# A minibinder at the groove of a Rodentolepis nana PDZ domain

The target, a PDZ domain-containing protein from Rodentolepis nana: MSRGSGNPLGSESTTPTASKQRLHRSASREDRKPSWKGWIRLVKPDPGDSFGIGLSKGLSSRGIYVSAIRPGSVADTSGLLQIYDRILKVNELSTRGRTCREVVAMIRRSSPVLDLFVHRRR

The starting minibinder, 91 residues long: MPRGLSAEELRREFLRYLARGRRRPGDDIVIDVDELFRQYRPDSLVLVTVRFRDGRIRRTEVMPFREAVPLIARYLRDRRVRRLQITLMAL

Here is the predicted structure of the unmutated complex.
């Protein structure tokens, strides 16, 4: 009965494939929806407001992801962004290979309108 | 305080705190010092989330990175810590 192998990026690996085993086409064979990718737009109502997004960089090549959303901020109030969303683009610029500082700078320069291309799992 | 440490001074202080030859104070946590200091400036606003081996989670208030450095170093030497996460706040 081990409690978590203890690594935060490894959610419990109850993700064995369904089974191509069934001969009949069961509706549950592919019930798990894949991840979602899409554009999100945040707009500051006041130039002095904060988007309220906290970012972290994952290990290896995971990229930049949302690890905090400040309560009451533009991001929080919008309801459009979630913790653990991966930020693939800020406006038209890719985040690949960039540091968190660079991505924060890209976000800051986007005021008052910020477009984010995100990848959300589950 | 009469002075804020520069990034170079902060890096050297961090390395000194981690001690002279222990590149990895605990085998359970690996941190790339170069990457850490590339990601953050001394006045960057960060918070630190610590996940312990027993499942407990501790999260700091938002603070300047220069203030987080000694906390990060302390947690890296704590064998009870499984993971450290640093969050940079975009304002």
């Amino acid at each position: 009965m081990s409690r978590g192998s203890g690594n935060p990026l490894g959610s419990e690996s109850t993700t064995p494939t369904a089974s191509k085993q069934r001969l009949h086409r069961s509706a549950s064979r592919e019930d798990r929806k894949p991840s979602w990718k899409g554009w999100i737009r945040l707009v500051k109502p006041d130039p002095g407001d904060s988007f309220g997004i906290g970012l972290s960089k994952g290990l290896s090549s995971r990229g930049i992801y949302v690890s905090a959303i400040r309560p009451g901020s533009v991001a929080d109030t919008s309801g459009l962004l979630q913790i653990y969303d991966r930020i693939l683009k800020v406006n038209e610029l890719s985040t690949r290979g960039r540091t968190c500082r660079e991505v924060v700078a890209m976000i800051r320069r986007s005021s008052p309108v910020l477009d984010l291309f995100v990848h959300r799992r589950r | 305080m009469p002075r804020g440490l520069s990034a170079e001074e902060l890096r050297r202080e961090f390395l000194r705190y981690l001690a002279r030859g222990r590149r990895r104070p605990g085998d359970d946590i690996v941190i790339d010092v170069d990457e850490l200091f590339r990601q953050y400036r001394p006045d960057s606003l960060v918070l630190v989330t610590v996940r312990f081996r027993d499942g407990r989670i501790r999260r700091t208030e938002v603070m300047p990175f220069r203030e987080a450095v000694p906390l990060i170093a302390r947690y890296l030497r704590d064998r009870r810590v499984r993971r450290l996460q640093i969050t940079l706040m975009a304002l």

The binder's third strand runs alongside a target strand, with binder I86, V88's predecessor L88, and A90 making backbone hydrogen bonds to target S56, L55 and I53, respectively. Side chains alternate along a strand, so binder L88 and A90 face the target helix carrying C100, R101, V104 and I107, while binder T87 and M89 lie over target G54. The binder's second helix and the following loop meet target K57 and T99 through R101.

All structures and outcomes here are computed predictions, with no affinity measurements behind them. Each candidate is made from, and compared with, the parent sequence, meaning the best design so far.

## The sheet edge and the groove

The first candidate carries L47A, in the binder's first strand, where the leucine only grazes target A68. It is a poorer predicted binder, and the change is dropped. The complex can no longer be modelled with confidence, which so marginal a contact does not explain. The leucine may matter more for supporting the binder's own fold.

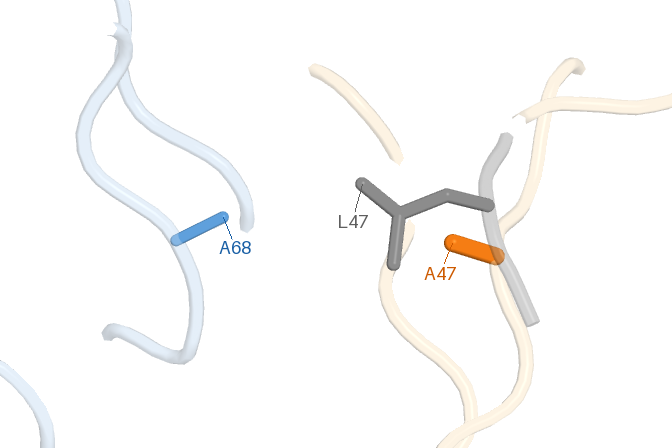
Binder L47A near target A68, with the old side chain in gray, the new one in orange and the target in blue. Here and below, any dashes link polar atoms that lie close in one sampled model; some don't hold up in repeat predictions, and the text doesn't count them.

L88V shortens a binder side chain that rests against target C100, R101 and V104. The change is predicted to improve binding and enters the parent sequence. Valine keeps the backbone hydrogen bond to target L55 and now nestles against L55, C100 and V104, while binder Q39 gains a backbone hydrogen bond with target R101. A compact, beta-branched residue favors strand geometry and plausibly lets the neighboring helix settle more comfortably.

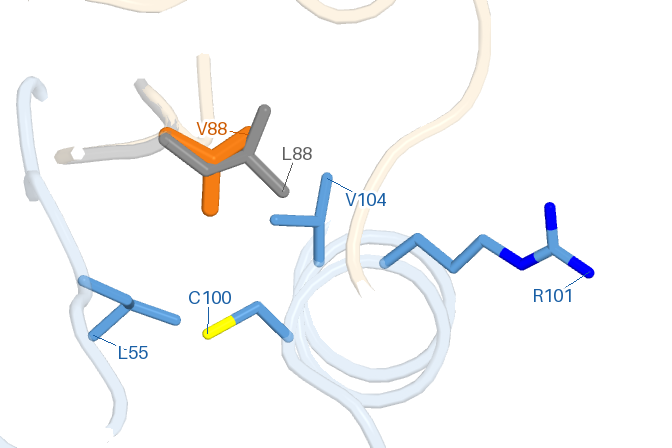
Binder L88V among target L55, C100, R101 and V104.

## The second helix and the neighboring strand

Q39N removes a methylene from a residue in the binder's second helix. The glutamine lies against target K57 and T99 and hydrogen-bonds to the backbone of C100 and R101. This is predicted to diminish binding sharply, so glutamine stays. Asparagine retains the hydrogen bonds but trades packing at target K57 for C100. Elsewhere, binder E35 forms a salt bridge with target K57, and binder R41 approaches the like-charged target R108. Shorter reach and repulsion could both contribute, though neither clearly accounts for so large a loss.

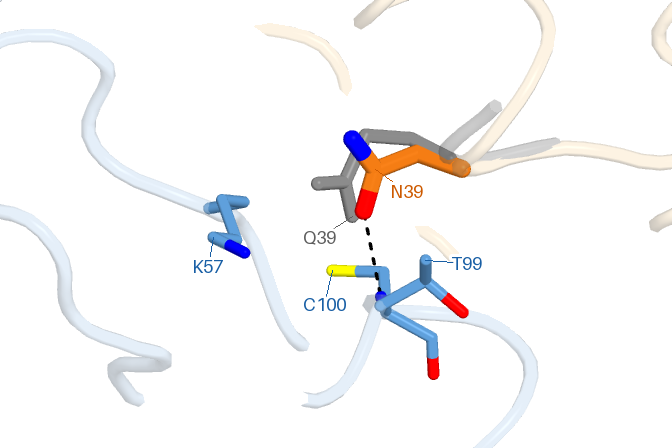
Binder Q39N beside target K57, T99 and C100, with the old binder superimposed on the new pose.

The next candidate combines Q39N with Q85V, altering both that helix contact and a third-strand glutamine that hydrogen-bonds to target Y65. The pair is predicted to impair binding and is set aside. Binder N39 contacts target K57, T99 and C100 but lacks the backbone bond to R101, and binder V85 merely brushes target S56, Y65 and S67. Lost hydrogen bonds are a possible cause, and the salt bridge from binder E35 to target K57, seen again here, apparently does not compensate.

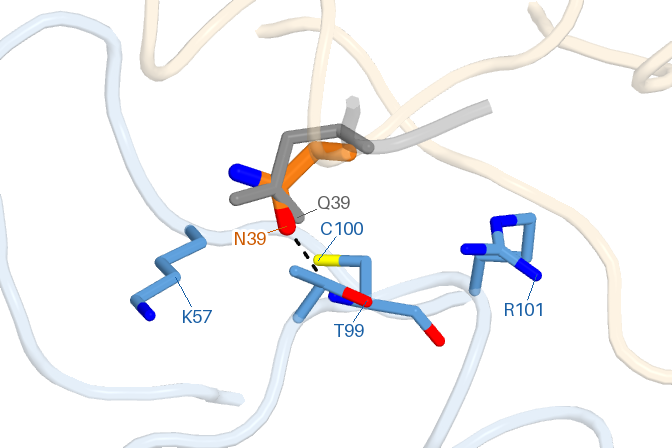
Binder Q39N, from the pairing with Q85V, beside target K57, T99, C100 and R101.

Q39N is then paired with T87S. Binder T87 covers target G54 and S67 and hydrogen-bonds to S56 and S67. This candidate is a much poorer predicted binder, and the parent sequence stands. Serine keeps the contact with target G54 and the bond to S67 but loses S56, while binder N39 hardly reaches target T99 and R101. Packing also disappears between binder R38 and target T99, and between binder V88 and target L55. Helix and strand seem to loosen together, and the serine cannot be singled out, since Q39N alone already fares badly.

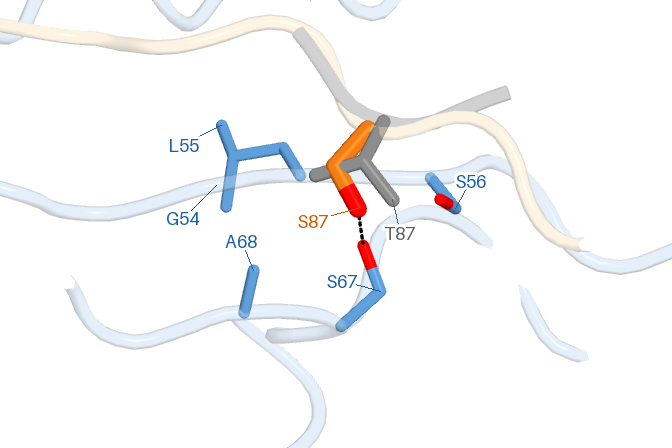
Binder T87S, from the pairing with Q39N, with target G54, L55, S56, S67 and A68.

## The loop at target R101 and the middle of the groove

Y40A removes an aromatic ring from the loop after the binder's second helix, where it makes only glancing contact with target C100 and R101. The change is predicted to boost binding and is carried forward with L88V. Alanine itself just skims target R101, but the surrounding contacts rearrange. Binder Q39 now presses against target C100, and binder T87 takes over from V88 in packing against target L55. The likely reading is that the ring adds little and its bulk hinders the seating of its neighbors.

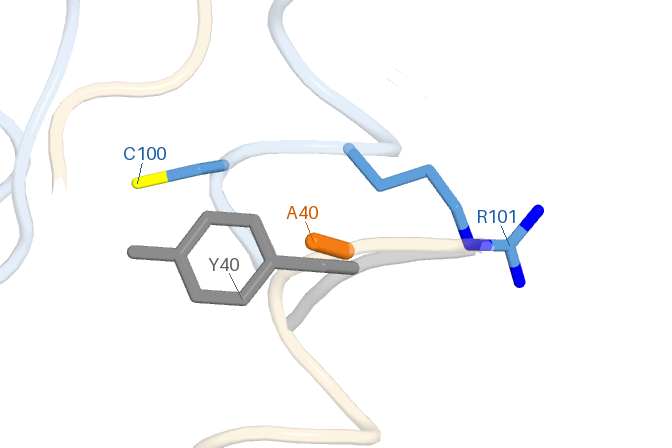
Binder Y40A next to target C100 and R101.

R41K and V88E come together. Binder R41 lies against target R101 despite their shared positive charge, and binder V88 sits against target C100 and V104. The combination is predicted to impair binding severely and is discarded. No reliable placement of the binder emerges. Glutamate is the stronger suspect, because burying a carboxylate among nonpolar groups is costly whereas lysine preserves arginine's charge, but the changes are not tested separately.

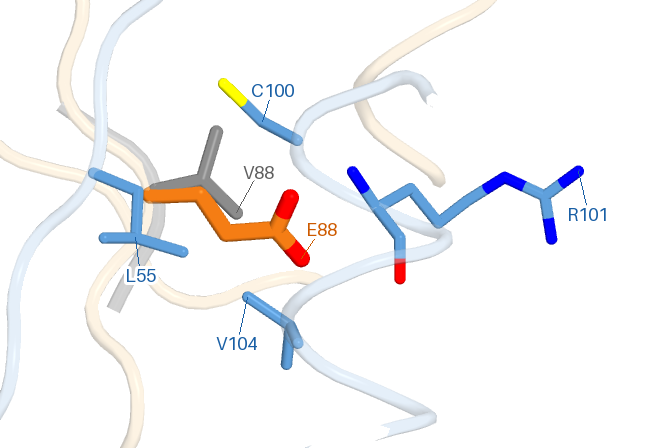
Binder V88E, overlaid on the earlier design's pose, with target L55, C100, R101 and V104.

T87I keeps beta branching but replaces the hydroxyl of a binder residue that lies over target G54 and L55 and hydrogen-bonds to S56 and S67. The result is a far poorer predicted binder, so threonine remains. With the docking uncertain, there are no new contacts to interpret. Isoleucine is larger and its side chain cannot hydrogen-bond, so it probably crowds the site while leaving the target serines without a partner.

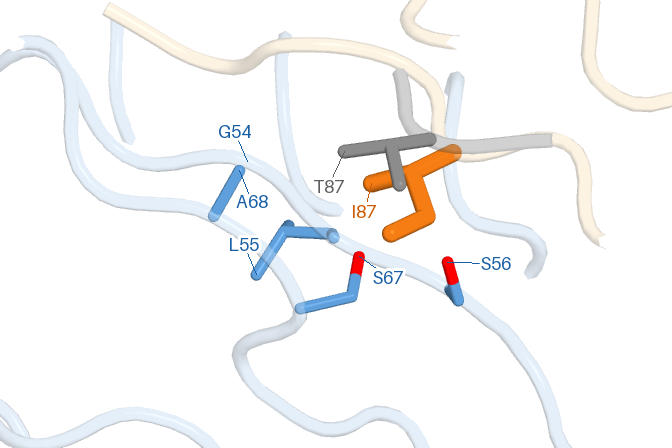
Binder T87I, overlaid on the earlier design's pose, with target G54, L55, S56, S67 and A68.

## The strand's ends and the outlying loops

Q85W and L91D alter opposite ends of the pairing strand. Binder Q85 touches target S56 and hydrogen-bonds to Y65, while the binder's terminal L91 lies loosely near target K44, S50, F51, G52 and R70. This candidate is a better predicted binder, and both changes join the parent sequence. Binder D91 sits against target S50 and hydrogen-bonds to it, whereas binder W85 has only faint contact with target S56 and Y65. PDZ domains commonly receive a carboxylate in the loop at this end of the groove, which makes aspartate an appealing explanation, though its contribution is not isolated.

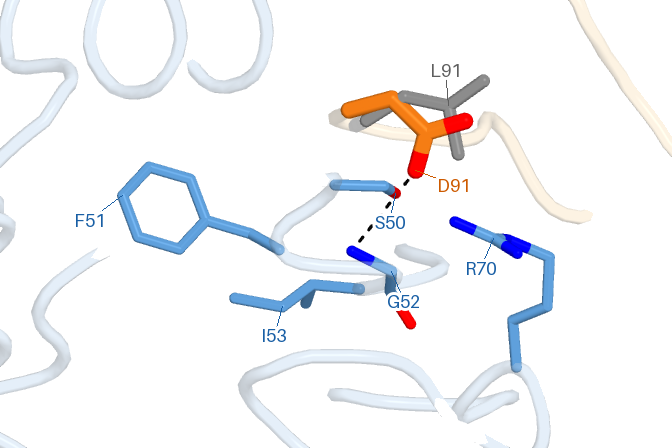
Binder L91D near target S50, F51, G52, I53 and R70.

D27E and R79P fall in binder loops, at positions with no persistent contact with the target. Predicted binding is essentially unchanged, and neither is kept. The new residues make no lasting contact either, so these loops presumably absorb the changes without disturbing the interface.

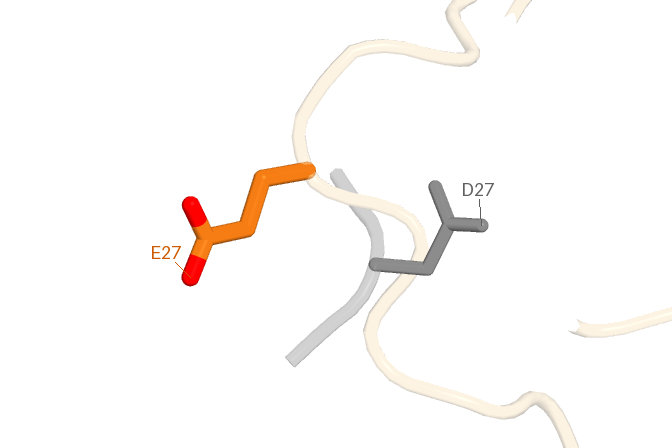
Binder D27E, with the old binder superimposed on the new pose and no target residue near enough to draw.

## The serines of the target sheet

T87Q puts a longer polar side chain where the binder's threonine bonds to target S56 and S67 and covers G54 and L55. It is predicted to diminish binding greatly and is rejected. Glutamine lies across target G54, S67 and A68 without those hydrogen bonds, the binder shifts, and binder A90 loses its packing against target I53. Polarity alone appears insufficient: the site seems to need a hydroxyl held close to the backbone.

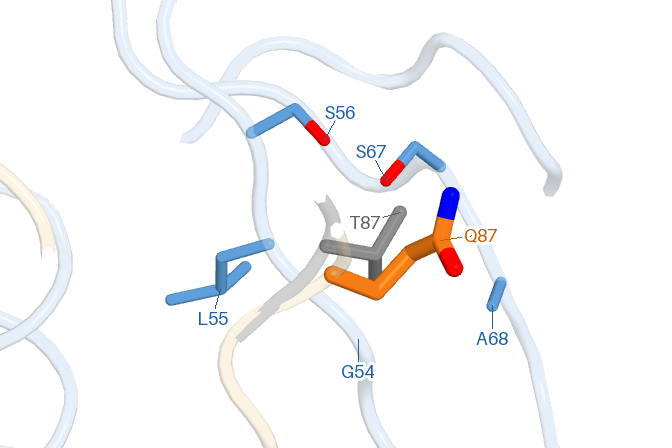
Binder T87Q with target G54, L55, S56, S67 and A68.

Another candidate joins W85V to T87S, replacing the tryptophan that skims target S56 and Y65 as well as the threonine between the target serines. Predicted binding stays about level, and the parent sequence is retained. Binder V85 lightly touches target S56, Y65 and S67, and binder S87 keeps target G54 and the bond to S67. The pose moves, bringing binder V62 against target R70 and binder M89 against target I53 and R70. These gains may offset the lost bond to target S56, and tryptophan looks dispensable, at least alongside serine.

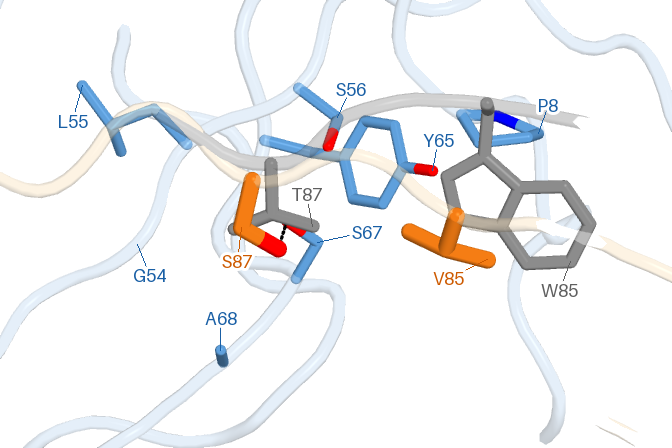
Binder T87S and W85V with target P8, G54, L55, S56, Y65, S67 and A68.

## Along the target helix

R41G removes the binder side chain that leans against the like-charged target R101. It is predicted neither to improve nor to impair binding appreciably, and arginine stays. Glycine is left with only a trace of that contact. Relief from repulsion may roughly cancel the lost packing, or the position may simply contribute little.

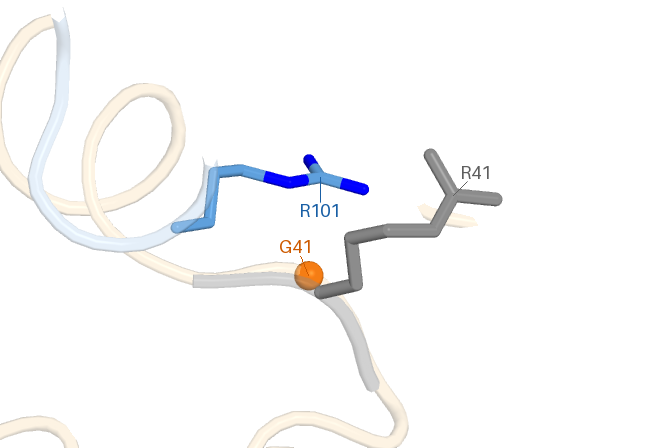
Binder R41G beside target R101.

V88D and A90G change the strand residues facing the target helix. Binder V88 contacts target C100 and V104, and binder A90 fits against target I53, V104 and I107. Together the changes are predicted to diminish binding drastically, and neither is adopted. The modelling finds no dependable bound arrangement. Aspartate would bring charge into a nonpolar site, while glycine would remove a packed methyl group and make the strand more flexible, so either or both could be responsible.

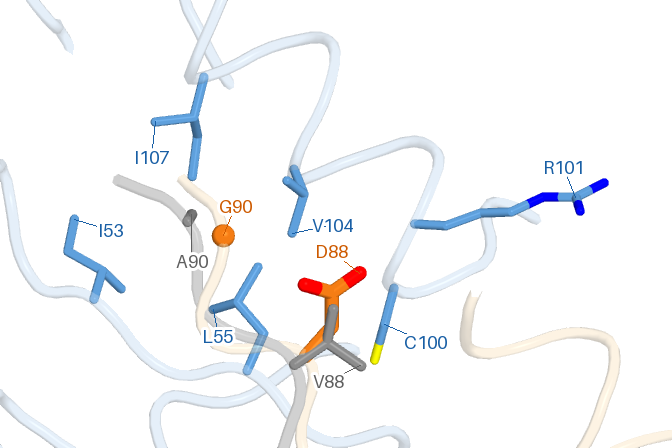
Binder V88D and A90G, overlaid on the earlier design's pose, with target I53, L55, C100, R101, V104 and I107.

## The polar contacts flanking the groove

T87S on its own removes just the methyl group from the binder residue that covers target G54 and L55 and bonds to S56 and S67. The candidate is a comparable predicted binder and does not replace the parent sequence. Serine holds on to target G54 and S67. Binder M89 gains contact with target R70, while binder A90 loses packing against target I53. A small residue whose hydroxyl reaches target S67 therefore seems sufficient in this background.

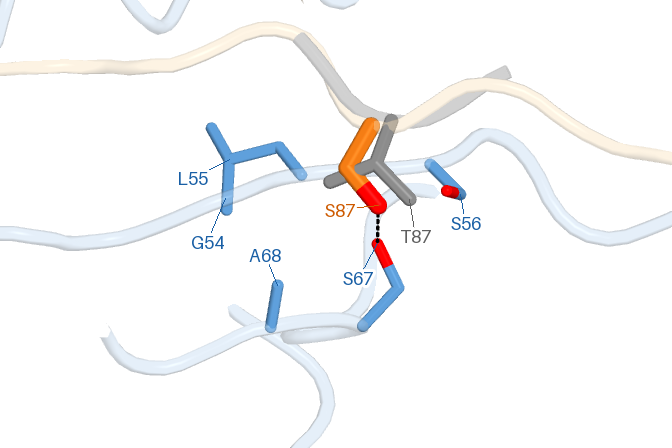
Binder T87S with target G54, L55, S56, S67 and A68.

Q39N and T87S are paired again, now in a parent sequence that has gained Y40A, Q85W and L91D. Binder Q39 lies against target K57, T99 and C100, and binder T87 bridges the target serines. Predicted binding is about the same, and the pair is not kept. Binder N39 preserves packing at target T99 and C100 and the hydrogen bonds to C100 and R101, and binder E35 meets target K57. The strand's contacts change as they do with T87S alone. The intervening changes apparently help the interface tolerate a pair that was very costly earlier, though which of them does so is unresolved.

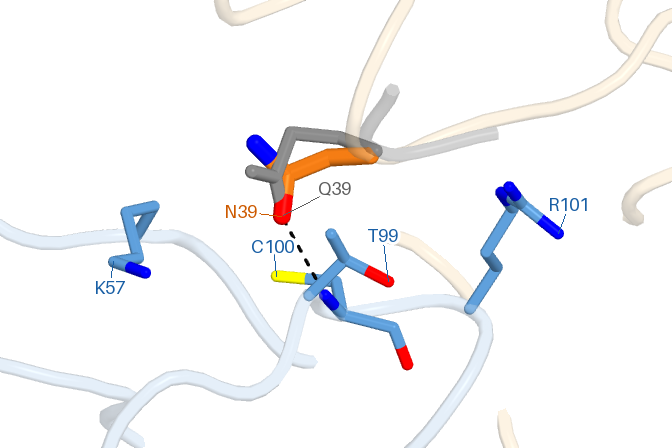
Binder Q39N, paired with T87S, beside target K57, T99, C100 and R101.

## The interface as a whole

The best design carries Y40A, Q85W, L88V and L91D. It is a far better predicted binder than the start, with a confidently modelled interface.

Its sequence: MPRGLSAEELRREFLRYLARGRRRPGDDIVIDVDELFRQARPDSLVLVTVRFRDGRIRRTEVMPFREAVPLIARYLRDRRVRRLWITVMAD

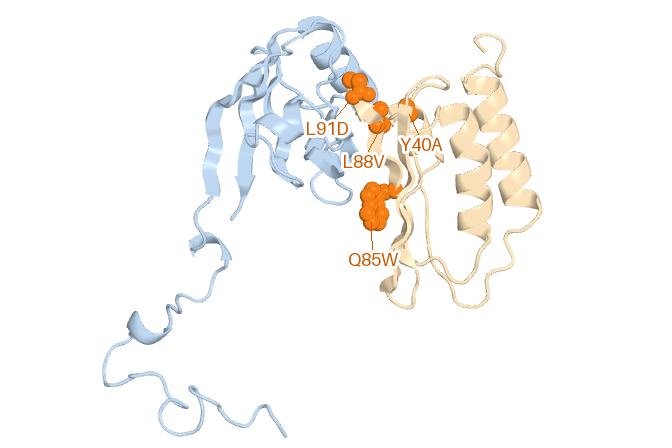
The whole final complex, with the target in pale blue, the binder in pale orange and the side chains that differ from the start as orange spheres.

The predictions favor a binder strand that pairs with target I53, L55 and S56 and presents compact, nonpolar side chains to the target helix. Valine is preferred to leucine at binder position 88, and alanine fits at 90. Candidates with an acid at 88, one of them also with glycine at 90, fare very poorly. At binder position 87, the preference is for a small hydroxyl-bearing residue that reaches target S67, either threonine or, in the later background, serine. Isoleucine and glutamine are strongly disfavored there.

Beside the groove, glutamine is the more dependable choice at binder position 39 for engaging target T99 through R101, with asparagine tolerated only in some contexts. Alanine is favored over tyrosine at binder position 40, while 41 can do without its arginine. A terminal aspartate reaching target S50 belongs to the favored combination, and binder position 85 appears permissive. The predictions also favor keeping binder L47, whose light contact with the target does not make it safe to trim.